User: The target is a CARD domain-containing protein from Sinocyclocheilus.

Target sequence: LKMAEIIVKNKLNLIKWLSSDHVILLQHVQVNQLIPTAQYRELMDMTGKDRVVIKLLDIILGKGENVCRDFLDLLKNDDVNELYPELRGWIKTVDTKDNALCTLIERPKLYSFIPYRHVKNRLKVHLVKLWLIFS

Starting nanobody, numbered sequentially along its chain: QVQLVESGGGLVRPGGSLRLSCAASGSDSRISVMGWYRQAPGKQRELVARISRYGDTEYADSVKGRFTISRDNAKNAVYLQMNSLKPEDTAVYYCNAPSLLRSSGSYWGQGTQVTVSS

The two are predicted to dock like this:
């Protein structure tokens, strides 16, 4: 549940950042069909911008990891995040990729060499500058 | 990258039927919406039908009631059943999936020709 954890950990910030223009956000959500049309209509009928964003995030969290990742990817789109300056800086730090082939991917032969490393240090090669993952 | 491969086009008489298929493959196979566009010679490419992973559909007015889009999420495949075909349905049909990360990006298939002629 990696993507959902990112959303939950940052939920209060996301509510703050996205509430300033929640109607435009919902258009991007609808056009990309991130949630069922019936739920989109439910959100458009609600009042209270914070309530709308809270409900949207809860719906996305309930849809599973792939939808959570799709939502974070949507926020990475410049057309979306240009409306939210604080989000824009933060979303660039979020890694939404499936990291199943990290050693092969890093082989642009160029930047990295593949040092033999202590696999026990898997504390989180995951998100950080580590990029190794798995344990 | 996502690759879209269409099949099922061909020549059919007016009133006939065809079923188009499109399968998506590639390293990023998370696709929230897929659909079909068509382009006749000298015309702009137009939406025919699209369907979300939830089954929500949209059809062009000119095909409502005659075409049915469906989707198999396990296969990342979309199908267009075209019934009661008319000569004006003649076009190259393209499979499409929008990209979430690119402002104007989409993945397109190579197209499959549908010709409705007596």
């Amino acid at each position: 549940l990696k993507m959902a954890e990112i959303i939950v950990k940052n939920k209060l910030n996301l509510i703050k950042w996205l509430s300033s223009d929640h109607v435009i956000l919902l258009q991007h959500v609808q056009v990309n069909q991130l949630i069922p049309t019936a739920q989109y209509r439910e959100l458009m009928d609600m009042t209270g911008k914070d309530r709308v964003v809270i409900k949207l995030l809860d719906i996305i969290l309930g849809k599973g990891e792939n939808v959570c990742r799709d939502f974070l990817d949507l926020l990475k789109n410049d057309d979306v995040n240009e409306l939210y300056p604080e989000l824009r800086g933060w979303i660039k730090t979020v890694d939404t990729k499936d990291n199943a082939l990290c050693t092969l991917i890093e082989r642009p032969k160029l930047y990295s060499f593949i040092p033999y490393r202590h696999v026990k240090n898997r504390l989180k090669v995951h998100l950080v500058k580590l990029w190794l993952i798995f344990s | 990258q996502v690759q879209l491969v269409e099949s099922g086009g061909g020549l059919v008489r007016p009133g006939g039927s065809l079923r188009l298929s499109c399968a998506a493959s590639g390293s990023d196979s998370r696709i929230s919406v897929m659909g079909w566009y068509r382009q006749a010679p000298g015309k702009q490419r137009e939406l025919v039908a699209r369907i979300s992973r939830y089954g929500d559909t949209e059809y062009a007015d000119s095909v409502k009631g005659r075409f049915t889009i469906s989707r198999d999420n396990a296969k990342n495949a979309v199908y267009l059943q075209m019934n009661s075909l008319k000569p004006e349905d003649t076009a190259v049909y393209y499979c499409n999936a929008p990209s979430l990360l690119r402002s104007s990006g989409s993945y397109w298939g190579q197209g499959t020709q549908v010709t409705v002629s007596s």

Model: All structures here, and all verdicts on whether a substitution strengthens, weakens or maintains binding, are computed rather than measured.

User: What does Asp56→Pro in the binder's CDR2 do?

Model: It is predicted to bind far more weakly, so the starting design remains the running best. Asp56 hydrogen-bonds to both the backbone and side chain of target Thr37. Proline's ring cannot make those bonds and also restricts the loop, which may be why no reliable pose emerges.

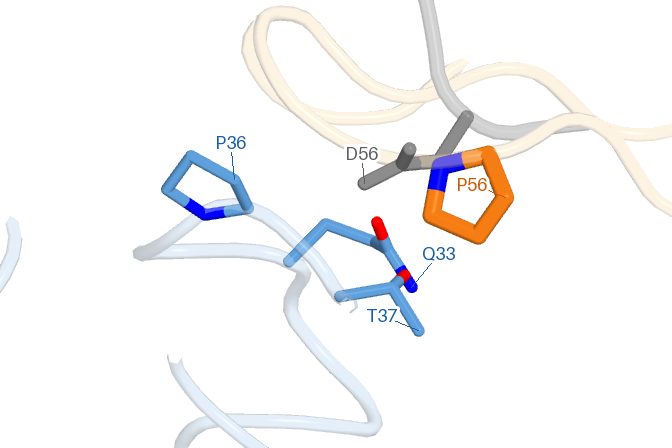
Asp56→Pro near target Gln33, Pro36 and Thr37, with the old side chain gray, the new one orange and target residues blue. The close-ups each come from a single predicted structure, whose polar contacts are dashed; the text counts only contacts that most of the models share.

User: How about Glu58→Asn + Ser99→Asp, in CDR2 and CDR3?

Model: The pair is predicted to be beneficial and enters the running best. Neither position has a steady target contact before or after. The pose shifts, but the contacts do not explain the gain, and neither substitution can take the credit alone.

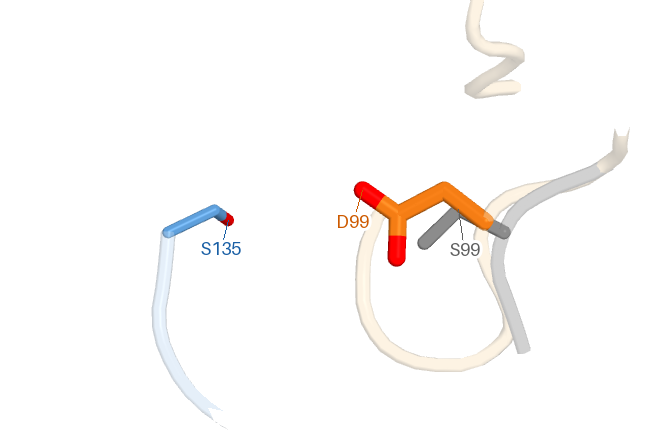
Ser99→Asp, shown with target Ser135.

User: What happens with Leu100→Gly in CDR3?

Model: Predicted binding is worse, so leucine stays. Leu100 rests against target Asn32 and Asp70, and its backbone hydrogen-bonds to Asn77. Glycine keeps no lasting contact and the binder sits differently, suggesting that leucine's bulk helps seat the loop.

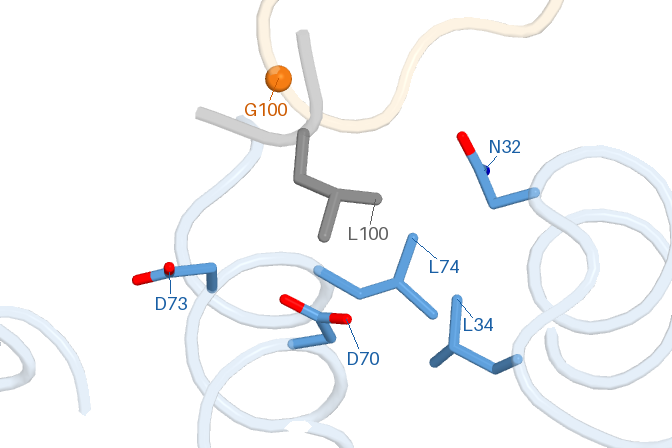
Leu100→Gly among target Asn32, Leu34, Asp70, Asp73 and Leu74.

User: And Asp99→Leu, next door?

Model: This variant is predicted to bind more weakly, and Asp99 is retained. Neither side chain steadily touches the target, but the pose shifts: binder Leu100 loses target Asp70, while binder Leu101 moves from Asp73 and Lys76 to Asn32 and Asp70. Position 99 may therefore act indirectly, through the arrangement of CDR3.

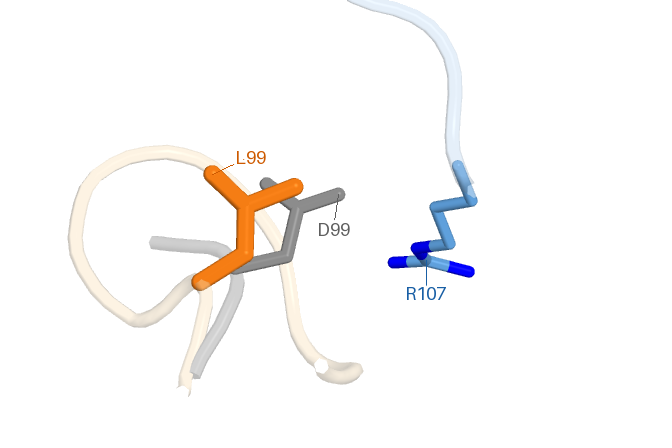
Asp99→Leu, shown with target Arg107.

User: What comes of Ser32→Asp in CDR1?

Model: It is predicted to be strongly deleterious and is dropped. Binder Ser32 hydrogen-bonds to the backbone of target Asn32, whereas the aspartate variant cannot be placed with confidence. A small, neutral hydroxyl probably suits this close approach better than a larger, charged group.

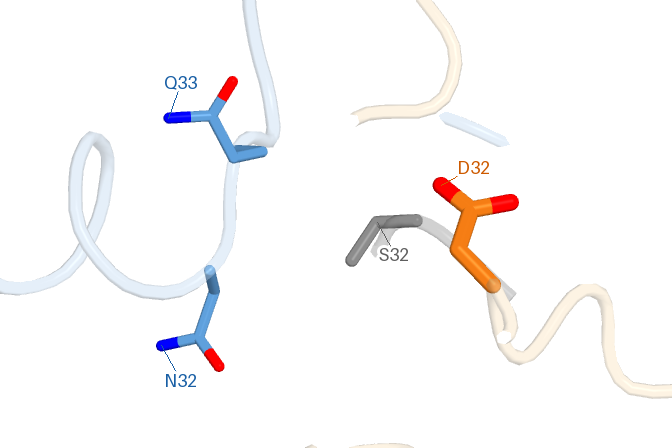
Ser32→Asp beside target Asn32 and Gln33.

User: How does Leu101→Phe in CDR3 fare?

Model: The variant is predicted to bind worse, leaving the running best unchanged. Leu101 lies against target Asp73 and Lys76, while phenylalanine keeps only Asp73. The pose shifts, and binder Ser103 loses its hydrogen bond to target Asp79. The broad, rigid ring may fit this surface less well than leucine's branched chain.

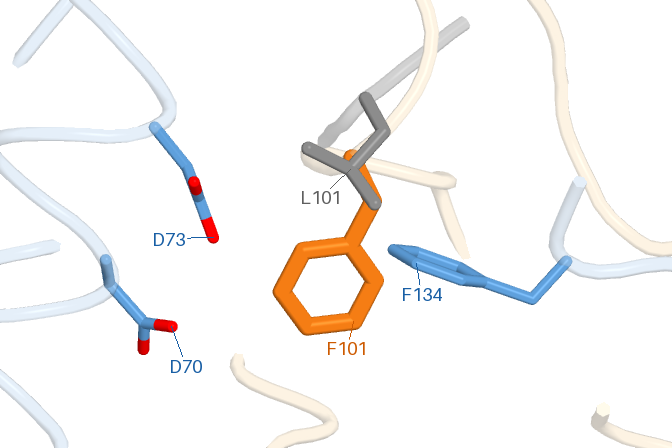
Leu101→Phe with target Asp70, Asp73 and Phe134.

User: What about Gly26→Tyr in CDR1?

Model: It is predicted to be about neutral and is not carried forward. Neither residue holds a contact with the target. A shifted pose adds a hydrogen bond from the backbone of binder Arg102 to target Asn77, with no evident net benefit.

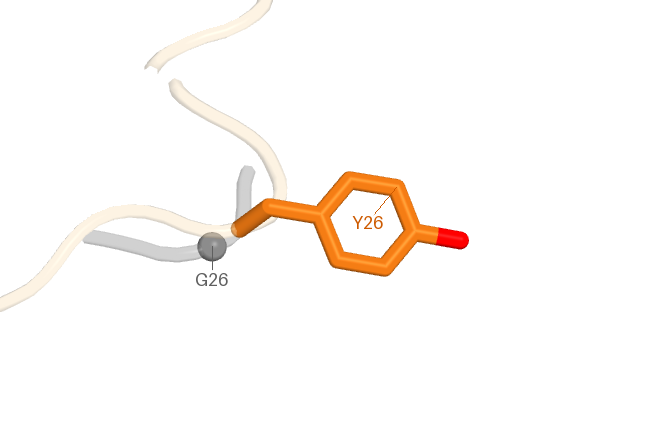
Gly26→Tyr, with no target residue near enough to draw.

User: And Ser106→Gly in CDR3?

Model: This one is predicted to bind more tightly and becomes the running best. Position 106 has no steady target contact in either form, but as the pose shifts, binder Leu100 gains packing against target Asp73, and binder Ser103 gains a hydrogen bond to Asn77. Glycine's backbone freedom may let the loop settle more closely.

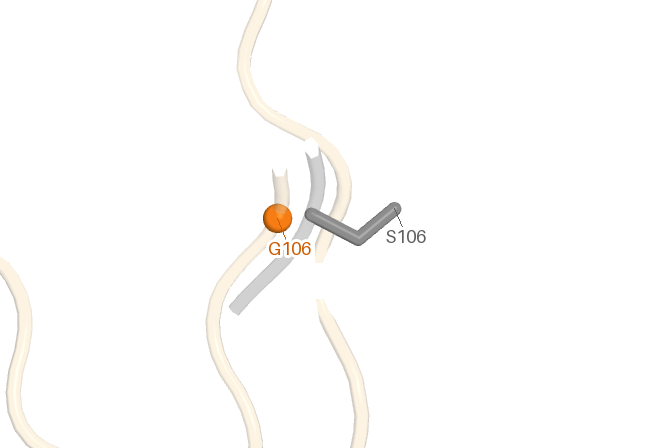
Ser106→Gly, with no target residue within drawing range.

User: What does Tyr54→Phe do in CDR2?

Model: Weaker binding is predicted, so tyrosine is kept. Both rings lie against target Leu34, Ile35 and Pro36, but phenylalanine lacks the hydroxyl and loses the hydrogen bond to the Leu34 backbone. Although some new contacts form, binder Ser32 and Arg50 also lose their bonds to the backbone of target Asn32 and Val31, respectively. The hydroxyl plausibly helps align the binder along this whole stretch.

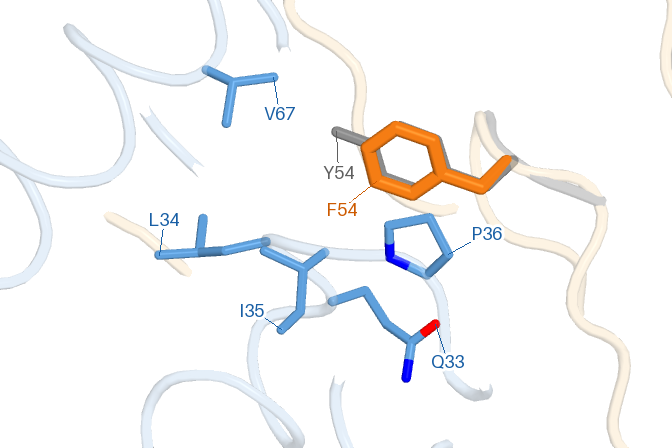
Tyr54→Phe against target Leu34, Ile35 and Pro36.

User: How does Asp56→Tyr + Ser103→His, in CDR2 and CDR3, turn out?

Model: It is predicted to bind far worse and is set aside. In the running best, Asp56 hydrogen-bonds to target Thr37, and Ser103 to target Asn77 and Asp79. With rings replacing both short polar side chains, there is no dependable pose. Either substitution, or both, could be responsible.

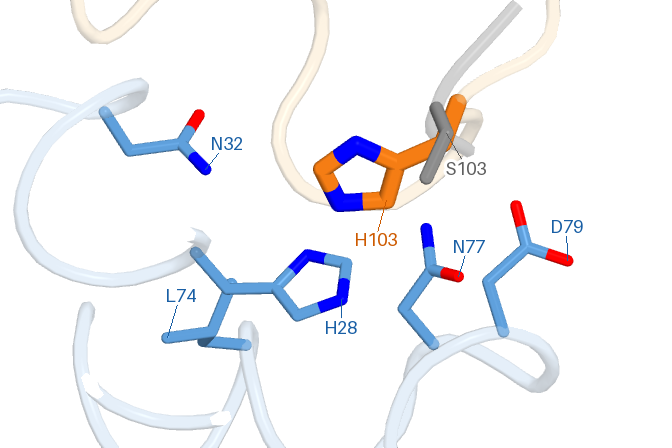
Ser103→His near target His28, Asn77 and Asp79.

User: What is the effect of Arg30→Ser in CDR1?

Model: The variant is predicted to bind better and takes over as the running best. Arg30 forms salt bridges with target Asp70 and Asp73 and touches Asn66, but it also presses against the positively charged Arg69. Serine only grazes Asn66, in a shifted pose. Relief of the like-charge repulsion may outweigh the lost salt bridges, which often contribute little when exposed to water.

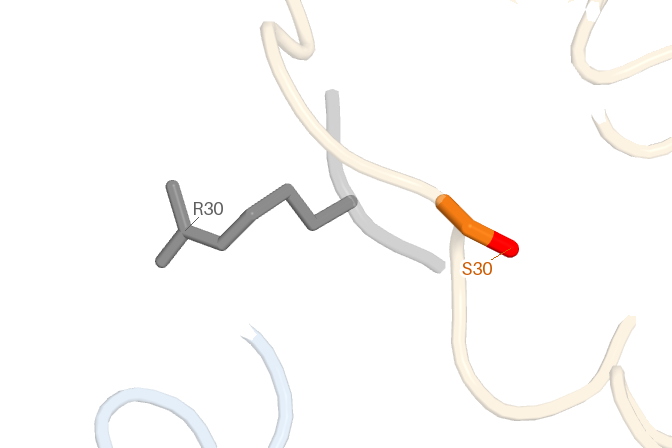
Arg30→Ser, with no target residue close enough to appear.

User: What about Leu100→Thr + Ser103→Asn, both in CDR3?

Model: Together they are predicted to be strongly deleterious, and neither is adopted. Leu100 packs against target Asn32, Asp70 and Asp73 and bonds to Asn77 through its backbone, while threonine offers just a hydrogen bond to Asn32. Binder Asn103 merely brushes Asn77, giving up serine's bonds to it and Asp79. Binder Leu101 also slides off Asp73 and Lys76, so the loop seems to lose its register, though the blame cannot be divided.

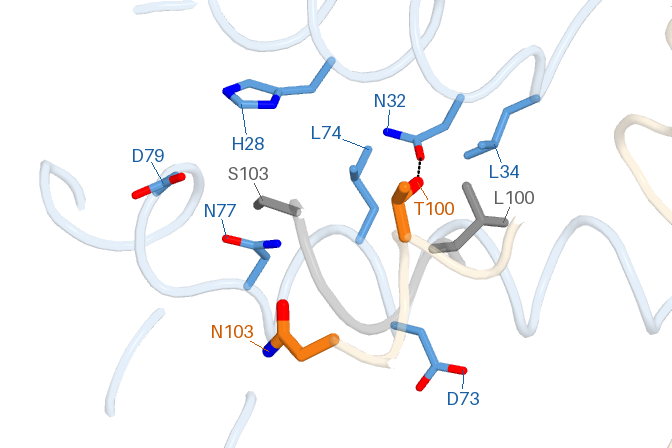
Leu100→Thr + Ser103→Asn with target Asn32, Asp73, Asn77 and Asp79.

User: And Leu100→Phe by itself?

Model: It is predicted to bind much more weakly, so Leu100 remains. Leucine's contacts give way to packing against target His126 in a different pose. Since glycine is also unfavorable, the site appears to need a particular size and shape, which a larger hydrophobic group does not supply.

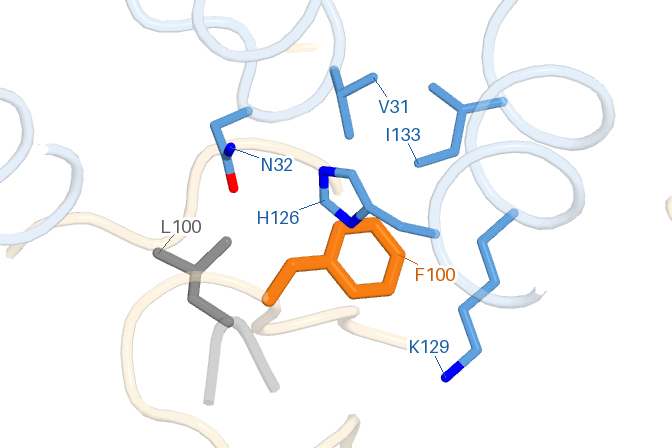
Leu100→Phe with target Asn32, His126 and Lys129.

User: What if the substitutions are Tyr54→Asn + Leu100→Phe?

Model: Far worse binding is predicted, and the running best stands. The variant gives up both the ring that covers target Leu34, Ile35 and Pro36 and the leucine that meets Asn32, Asp70 and Asp73, and no convincing pose results. Leu100→Phe is already very costly alone, so the effect of asparagine is unclear.

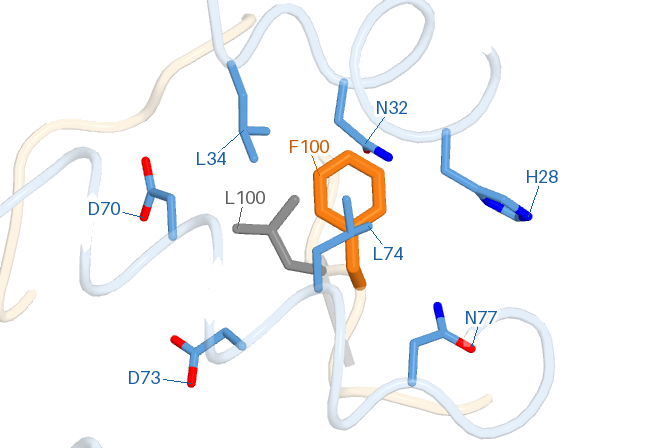
Leu100→Phe laid onto the earlier pose, near target Asn32, Asp70 and Asp73.

User: How does Ser32→Leu + Val33→Leu in CDR1 do?

Model: This pair is predicted to bind far more weakly and is discarded. Binder position 33 still touches target Gln33, but position 32 trades its hydrogen bond to the Asn32 backbone for packing against Asp70. Binder Arg50 loses its bond to target Val31, and binder Leu101 replaces Leu100 against Asn32 and Asp70. Added bulk may push the binder out of place, though neither substitution is tested alone.

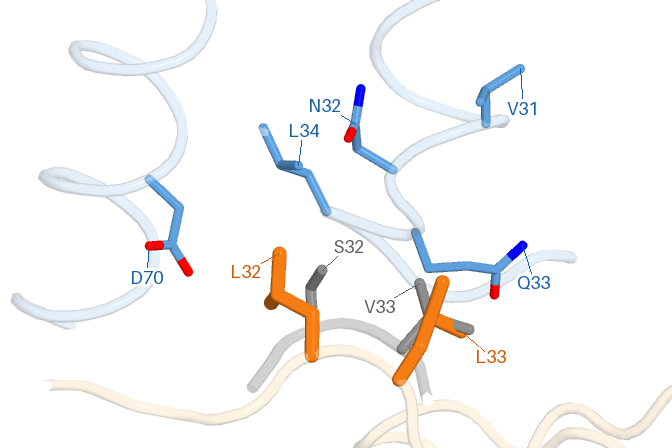
Ser32→Leu + Val33→Leu beside target Asn32, Gln33 and Asp70.

User: What about Arg50→Tyr + Ser103→Thr, in CDR2 and CDR3?

Model: The combination is predicted to be highly deleterious and is not kept. Arg50's hydrogen bond to the target Val31 backbone disappears, as do Ser103's to Asn77 and Asp79. In a different pose, tyrosine only skims target Phe134 and threonine finds no steady partner. Losing polar anchors in two loops could explain this, but their shares are unknown.

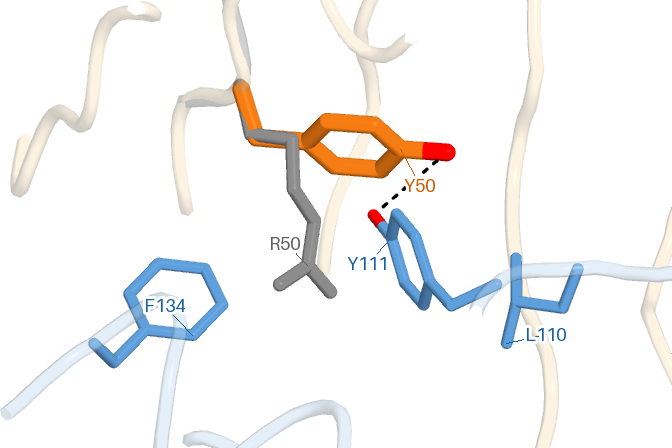
Arg50→Tyr with target Leu110, Tyr111 and Phe134.

User: And Asp28→Asn + Leu101→His, in CDR1 and CDR3?

Model: It is predicted to bind much worse, so neither substitution carries forward. Position 28 has no stable target contact either way. Histidine keeps leucine's packing against target Asp73 and Lys76 and even adds a hydrogen bond to Asp73, so the contacts do not account for the loss or show which substitution causes it.

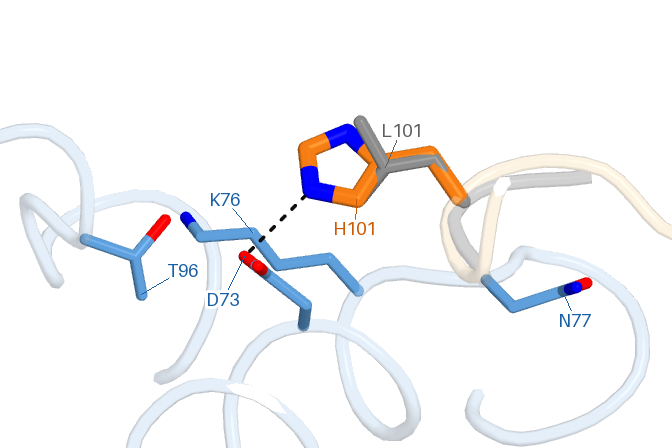
Leu101→His near target Asp73, Lys76 and Asn77.

User: Which design is best overall, and what does this target want from a binder?

Model: The best carries Arg30→Ser + Glu58→Asn + Ser99→Asp + Ser106→Gly. It is predicted to bind far more tightly than the starting nanobody, with a confidently modelled interface.

Final sequence: QVQLVESGGGLVRPGGSLRLSCAASGSDSSISVMGWYRQAPGKQRELVARISRYGDTNYADSVKGRFTISRDNAKNAVYLQMNSLKPEDTAVYYCNAPDLLRSSGGYWGQGTQVTVSS

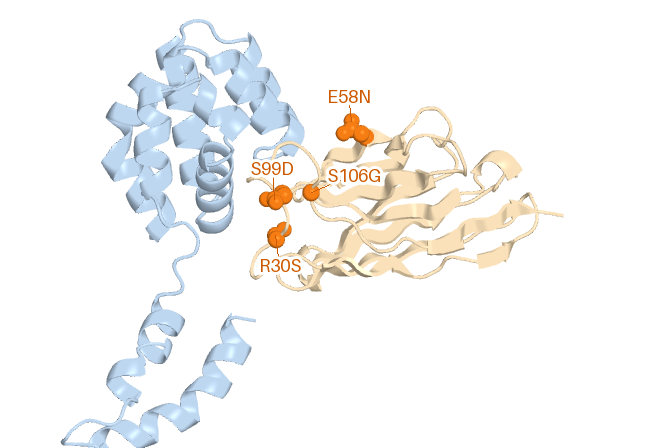
The whole final complex, with the target pale blue, the binder pale orange and side chains that differ from the start as orange spheres.

The predictions favor a binder that hydrogen-bonds along the target's backbone: Arg50 to Val31, a small Ser32 to Asn32, Tyr54 to Leu34, and Asp56 to Thr37. The tyrosine ring also covers target Leu34 through Pro36. Binder Val33 and Ser52 meet target Gln33, Ser29 touches Asn66, and Arg53 pairs with Asp70, though none of these is varied alone.

In CDR3, they favor leucines at 100 and 101, lying across target Asn32, Asp70, Asp73 and Lys76, and a short polar Ser103 for Asn77 and Asp79. The predicted gains come from around this core: serine instead of arginine at 30, glycine at 106, and Asn58 together with Asp99.

They argue against proline at 56, aspartate at 32, removing the hydroxyl at 54, leucine at 99, glycine at 100, phenylalanine at 100 or 101, and probably a positive charge beside target Arg69.